Biochemist: A lone tryptophan sits among the leucines of a helical stretch in our target, Protein SlyX homolog. The binder is a 69-residue minibinder.

Target: MTETLSPAELYQRIETLETRLAFQEDWLDTLDQAVARQGQRLDQLERISDLMRQRLREQQQGQQTDNETAASRPEDEIPPHY

Starting binder: PSRRELLEIARRRLERGRRTGKALKRRAERIARASDEVAGEARQSASDLQDIIDEIEELLRRVNAALAA

Computed backbone of the complex, before any changes:
């Protein structure tokens, strides 16, 4: 007991499906770019975080082994231009 | 064109659409997995940043105490 579609109805449904597929492809292009940008941004933040942790360890080591009175330490070892 | 010819053309369009749809679905699934990985990395970064903030707050407590003395 299956209803058959007229060719006109079938072609309208095909056109609708093809339009939906085209929209989905365009949307996936947008999502690909968004995910790629998120990954690049996170990689940058991880590099900054790693450098900050390294600098803090160096300050702690220098503080423990430095016998000199309260002279300021060089704080410019962080990579330039963030 | 005959009804048979119209139905054969429709079948070919539907078969093409099915292939395209399956390919796009697989692409969507790959994007979902990549997004899950990025989300996990973001959560780890947020945790690492909280550790840094905690250390900064400790150092600020020490500096503020020294300035108040």
């Amino acid at each position: 007991m299956t209803e058959t579609l007229s060719p006109a109805e079938l072609y309208q449904r095909i056109e609708t499906l093809e339009t939906r597929l085209a929209f989905q492809e365009d949307w996936l292009d947008t999502l690909d770019q968004a995910v790629a940008r998120q990954g690049q941004r996170l990689d940058q933040l991880e590099r900054i975080s790693d450098l900050m942790r390294q600098r803090l360890r160096e300050q702690q080591q220098g503080q423990q082994t430095d016998n000199e009175t309260a002279a300021s330490r060089p704080e410019d070892e962080i990579p330039p231009h963030y | 064109p005959s009804r048979r010819e119209l139905l054969e053309i429709a079948r070919r369009r539907l078969e093409r659409g099915r292939r395209t749809g399956k390919a796009l679905k697989r692409r969507a699934e790959r994007i979902a997995r990549a997004s899950d990985e990025v989300a996990g990395e973001a959560r780890q970064s947020a945790s690492d940043l909280q550790d840094i903030i905690d250390e900064i707050e400790e150092l600020l407590r020490r500096v503020n105490a020294a300035l108040a003395a």

Structural biologist: Structures and binding outcomes here are all computed, with no experiment behind them. The starting binder has no reliably predicted position on the target.

Biochemist: What happens to affinity when R3W/R13M/A28M goes into the binder?

Structural biologist: Predicted affinity rises sharply. The binder now docks, its first helix setting W3 against target P7 and L10, M13 against target I14, and M28 against target W27, L28 and L31. Covering these hydrophobic patches plausibly helps, though no single change can take the credit. This design becomes the parent sequence.

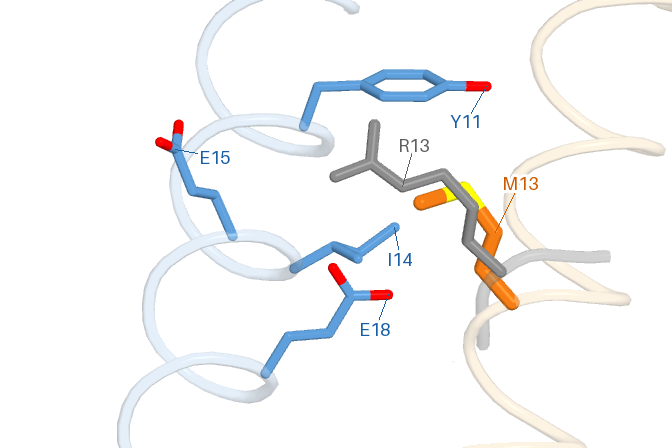
Binder R13M, with the old side chain gray, the new one orange, and target Y11, I14, E15 and E18 blue. Each close-up shows one of several predicted models, with close polar atoms joined by dashes; the discussion ignores those that don't recur across predictions.

Biochemist: Should I expect A10V/G21N to boost binding?

Structural biologist: No, expect a steep decline, with no dependable docking. Binder A10 nestles against target L10 and Y11, its backbone hydrogen-bonding to Y11, while binder G21 grazes target L21. Both changes enlarge tiny residues, which may hold the helices apart.

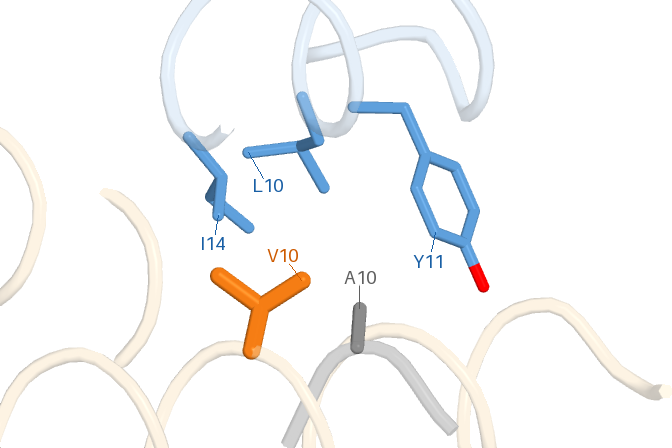
Binder A10V with target L10, Y11 and I14.

Biochemist: Is W3E/R62S stronger or weaker?

Structural biologist: Much weaker, by prediction. Binder W3 gives up target P7 and L10, binder R62 gives up target L5, and neither replacement finds a lasting partner. Serine removes a positive charge near target R13, but any relief seems outweighed by lost packing.

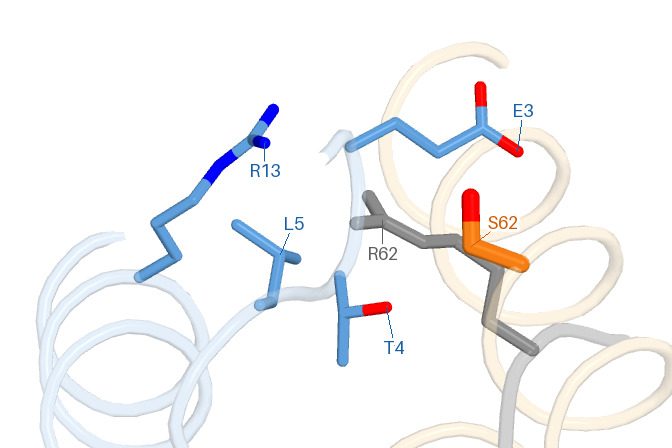
Binder R62S with target E3, T4, L5 and R13.

Biochemist: Which direction does binding take with A10E/S45H?

Structural biologist: Steeply downward in the model, leaving the placement uncertain. Glutamate brings bulk and charge to binder A10's snug spot by target L10 and Y11. On the second helix, histidine may be too large to reproduce binder S45's hydrogen bond to target W27.

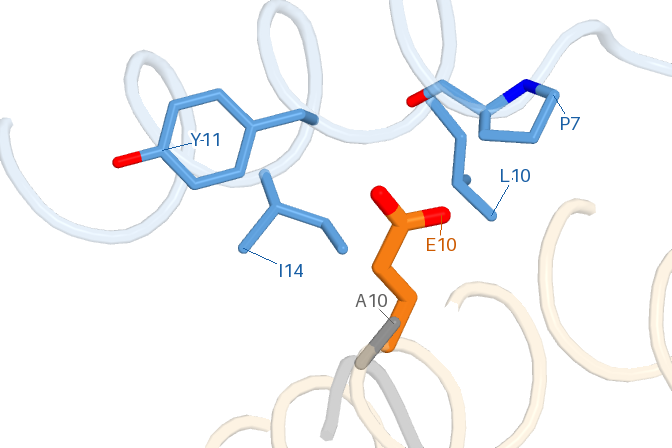
Binder A10E with target P7, L10, Y11 and I14.

Biochemist: What does I31V/S35A do to affinity?

Structural biologist: Predicted affinity plunges, and no convincing complex emerges. Binder I31 rests on target L28 and L31, while S35, in the binder's loop, touches target V35 and hydrogen-bonds to Q38. Valine has less reach and alanine lacks the hydroxyl, so either could loosen this end.

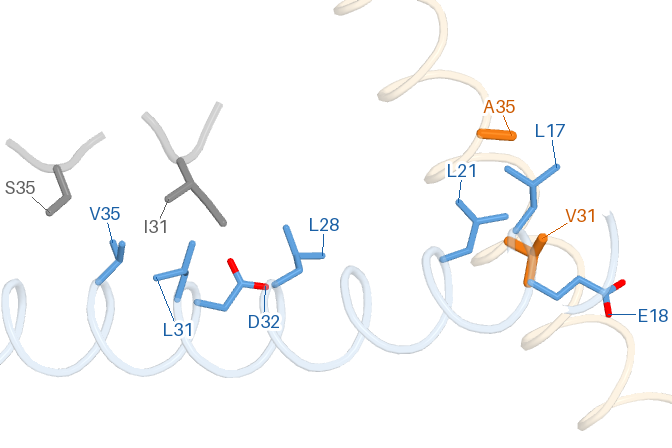
Binder I31V/S35A laid onto the parent's pose, with target residues including L28, L31 and V35.

Biochemist: Is a boost likely from L7F/L24V?

Structural biologist: No, a large decline is predicted, without a settled binding mode. In the parent sequence, L7 only brushes target L10, and L24 leans on target E25. Such modest contacts don't explain so large a loss.

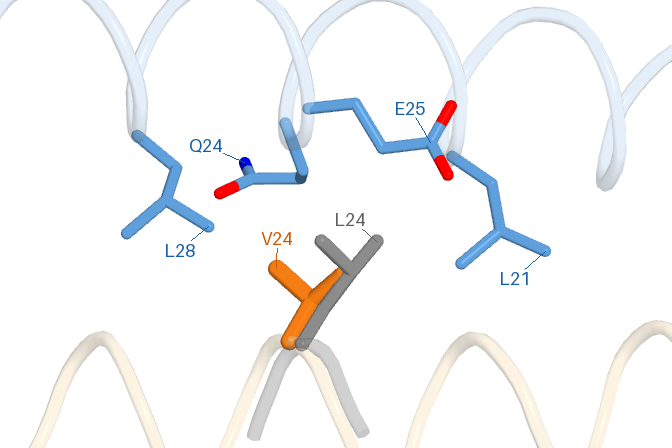
Binder L24V with target L21, Q24, E25 and L28.

Biochemist: Stronger or weaker for M28Q/S35D/E55R?

Structural biologist: Weaker in the prediction, and the binder docks differently. Its residue 28 leaves target W27, L28 and L31 for S49, and its residue 35 moves from target V35 and Q38 to L56. Binder E55 forms salt bridges with target R13 and R20, whereas R55 lands by target Q38, near the like-charged R41. Losing a hydrophobic anchor and reversing a well-paired charge probably undermine the original arrangement.

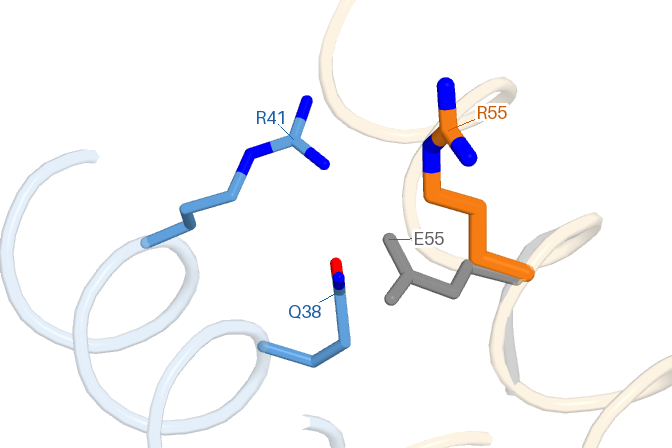
Binder E55R with target Q38 and R41, the old binder laid onto the new pose.

Biochemist: Which way does L14K/L49K move binding?

Structural biologist: Far downward, the model says, with no trustworthy placement. Binder L14 meets target I14, and binder L49 lies along target Q24. Lysines there would likely bury charges with nothing to pair them.

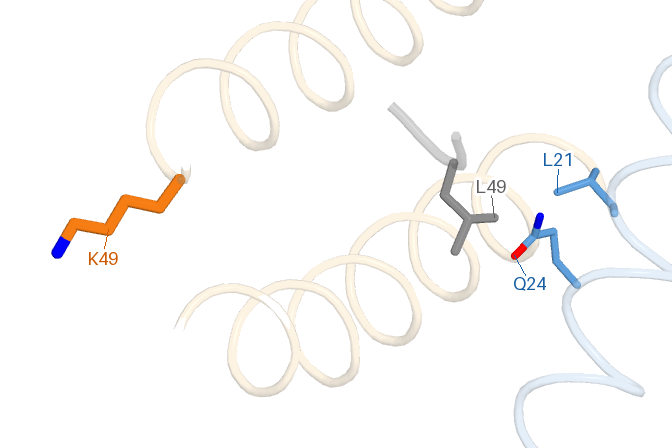
Binder L49K laid onto the parent's pose, with target L21 and Q24.

Biochemist: What happens to affinity with W3Y/D48F/L49T?

Structural biologist: It falls a long way in the prediction. Binder Y3 keeps target P7 and hydrogen-bonds to the target's L5 backbone, but loses L10. Binder F48 reaches target W27, which D48 does not, while binder T49 scarcely meets target Q24. The hydrogen bonds from binder S45 to target W27 and from binder A10 to target Y11 vanish, suggesting that the new contacts disturb the existing fit.

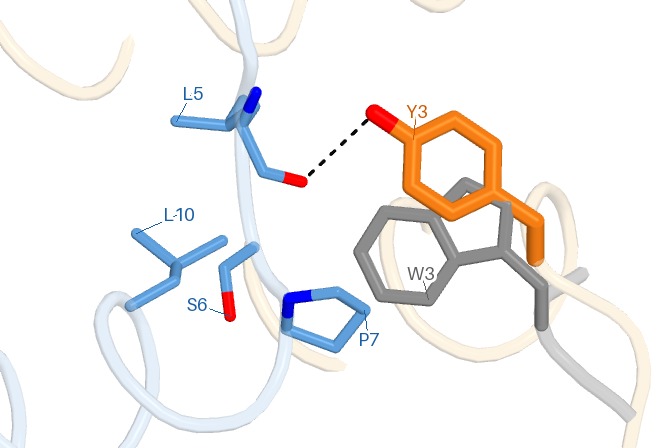
Binder W3Y with target L5, S6, P7 and L10.

Biochemist: Should L7M/R62Q improve binding?

Structural biologist: No, expect a severe decline and no clear docking. Binder L7 has only a glancing contact with target L10, while binder R62 lies against target L5. Arginine's long chain may matter despite the nearby target R13, since both designs that shorten it fare poorly, though each includes another change.

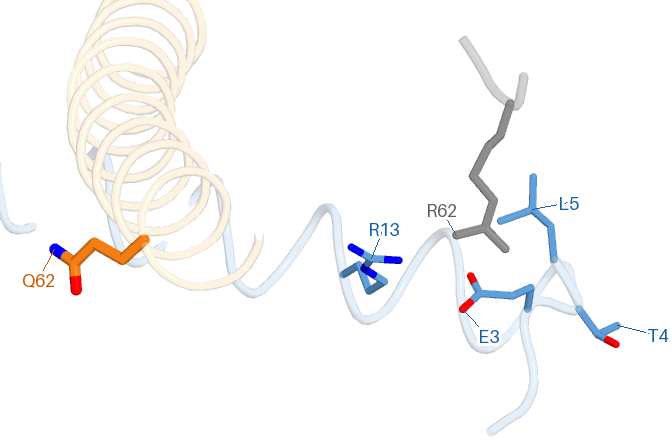
Binder R62Q laid onto the parent's pose, with target E3, T4, L5 and R13.

Biochemist: Pick the word for L24F/I56V/L59V: stronger or weaker?

Structural biologist: Weaker, by a wide predicted margin, with the placement unresolved. Binder L24, I56 and L59 sit against target E25, L17 and R13, respectively. The valines may fall short of their partners, and the rigid ring may fit badly.

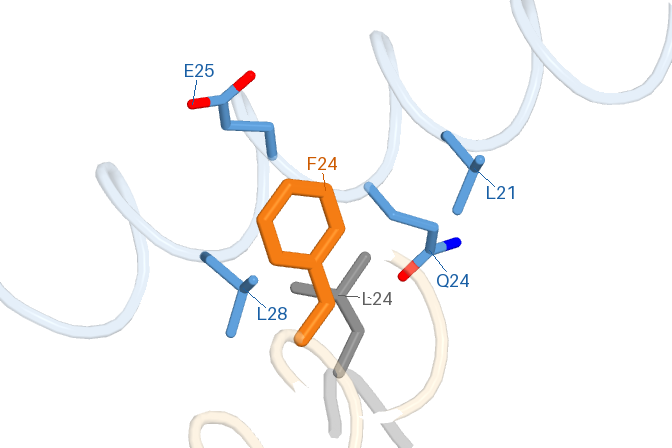
Binder L24F with target L21, Q24, E25 and L28.

Biochemist: In which direction does M13R/E41D take binding?

Structural biologist: Upward: predicted binding improves. Binder R13, the starting residue restored, keeps methionine's contact with target I14 and adds packing with target Y11 and a salt bridge to target E18. Arginine suits a hydrophobic patch with an acid at its edge. Binder D41 touches target W27 just as E41 does, so arginine is the likelier cause, though it isn't isolated. This becomes the parent sequence.

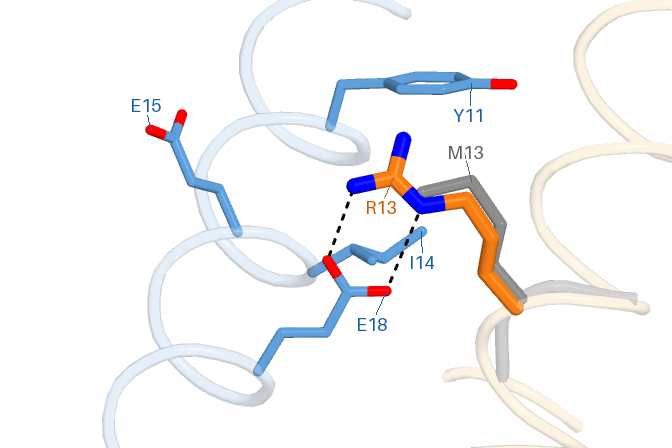
Binder M13R with target Y11, I14, E15 and E18.

Biochemist: How does affinity respond to W3E/M28A?

Structural biologist: Predicted affinity drops heavily, and the docking becomes unreliable. The changes strip binder W3 from target P7 and binder M28 from target W27, L28 and L31. That suggests at least one of these hydrophobic anchors is needed.

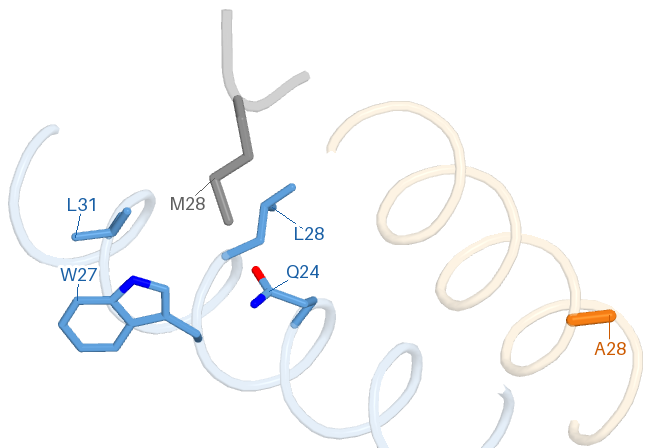
Binder M28A laid onto the parent's pose, with target Q24, W27, L28 and L31.

Biochemist: Can I expect a boost from L7Y/S45L/I56W?

Structural biologist: No, expect a large decline. Binder Y7 presses on target L10 and hydrogen-bonds to the target's L5 backbone, and binder W56 extends beyond target L17 to E18 and L21. But binder L45 trades serine's hydrogen bond to target W27 for packing with W27 and L31, and binder M28 loses both those partners. The extra bulk may displace a better-fitting anchor.

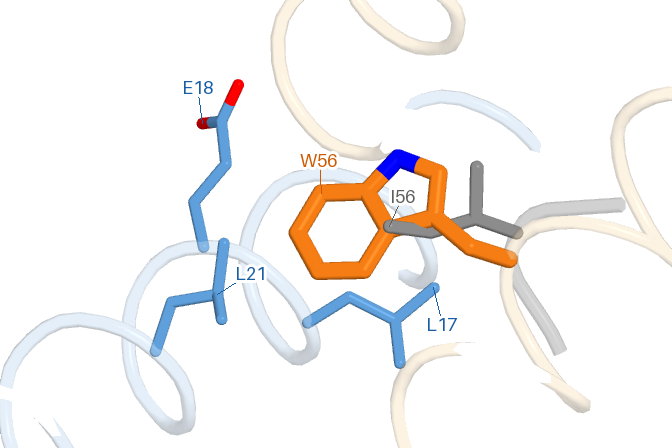
Binder I56W with target L17, E18 and L21.

Biochemist: Does L7I/E37L come out stronger or weaker?

Structural biologist: Neither; about equal in the prediction. Binder residue 7 shifts from grazing target L10 to resting on P7, and binder L37 lies more firmly against target Q38 than E37 does. Hydrogen bonds from binder S35 to target Q38 and binder A10 to target Y11 disappear, so gains and losses may cancel. The parent sequence stays.

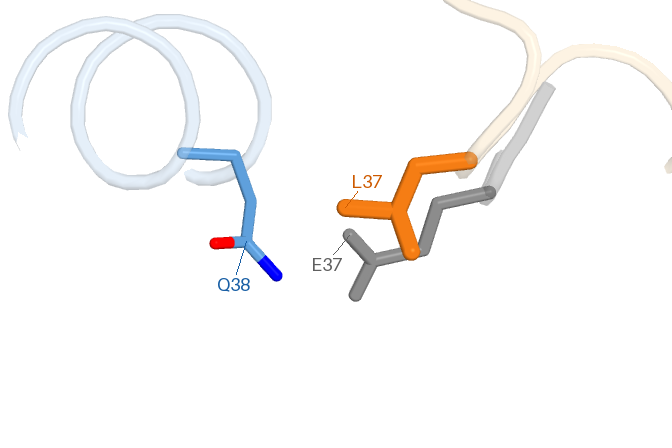
Binder E37L with target Q38.

Biochemist: Does binding move in either direction with L7I/L24A/V38T?

Structural biologist: No real shift is predicted. Binder I7 again meets target P7, and binder T38, shaped much like valine, keeps V38's contact with target L31. Binder A24 gives up target E25 and just skims L28, so leucine seems dispensable there, at least in this combination. These changes aren't kept either.

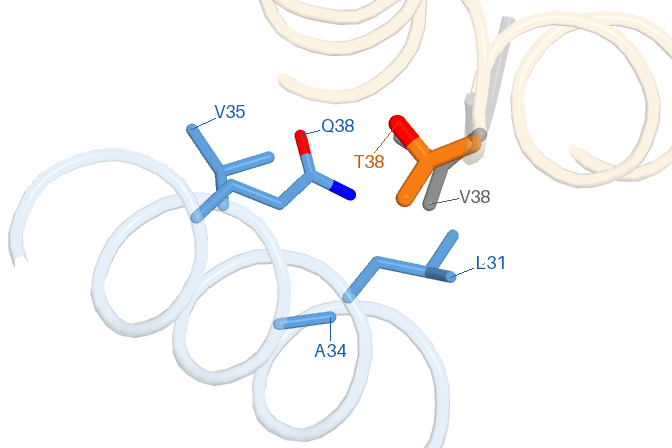
Binder V38T with target L31, A34, V35 and Q38.

Biochemist: Which design is best overall?

Structural biologist: The parent sequence carrying R3W/A28M/E41D relative to the start. It has far better predicted binding and a confidently modelled interface.

Final binder: PSWRELLEIARRRLERGRRTGKALKRRMERIARASDEVAGDARQSASDLQDIIDEIEELLRRVNAALAA

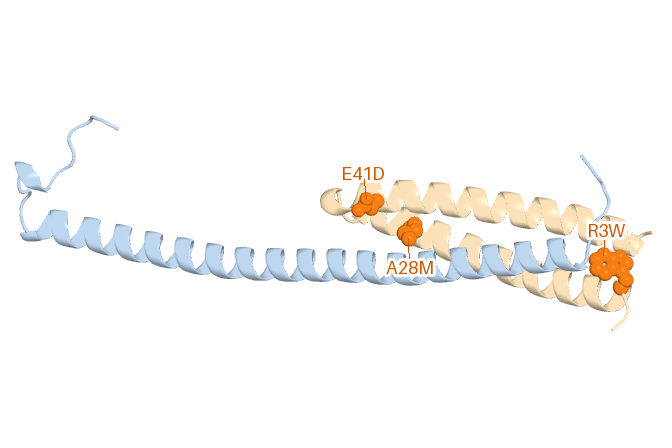
The whole final complex, with the target pale blue, the binder pale orange, and side chains that differ from the start as orange spheres.

Biochemist: So what does this target want from a binder?

Structural biologist: The predictions favor two helices laid along its helix, with hydrophobic anchors toward both ends: binder W3 at target P7, and binder M28 and I31 at the patch around target L28 and L31. Between them, binder L14 covers target I14, binder L49 meets target Q24, and binder I52 and I56 cover target L17. Small residues seem to suit the close approaches, with binder A10 by target Y11 and binder S45 hydrogen-bonding to target W27.

They also favor matched charges: binder R13 and R27 with target E18 and D32, binder E55 with target R13 and R20, and binder E58 with target R13. Binder L59 and R62 add long side chains against target R13 and L5, respectively.

Because changes always come in groups, individual roles remain inferences. Still, the predictions argue against trimming or charging the hydrophobic anchors, reversing binder E55's charge, and enlarging binder A10 or S45, even when extra bulk offers new contacts.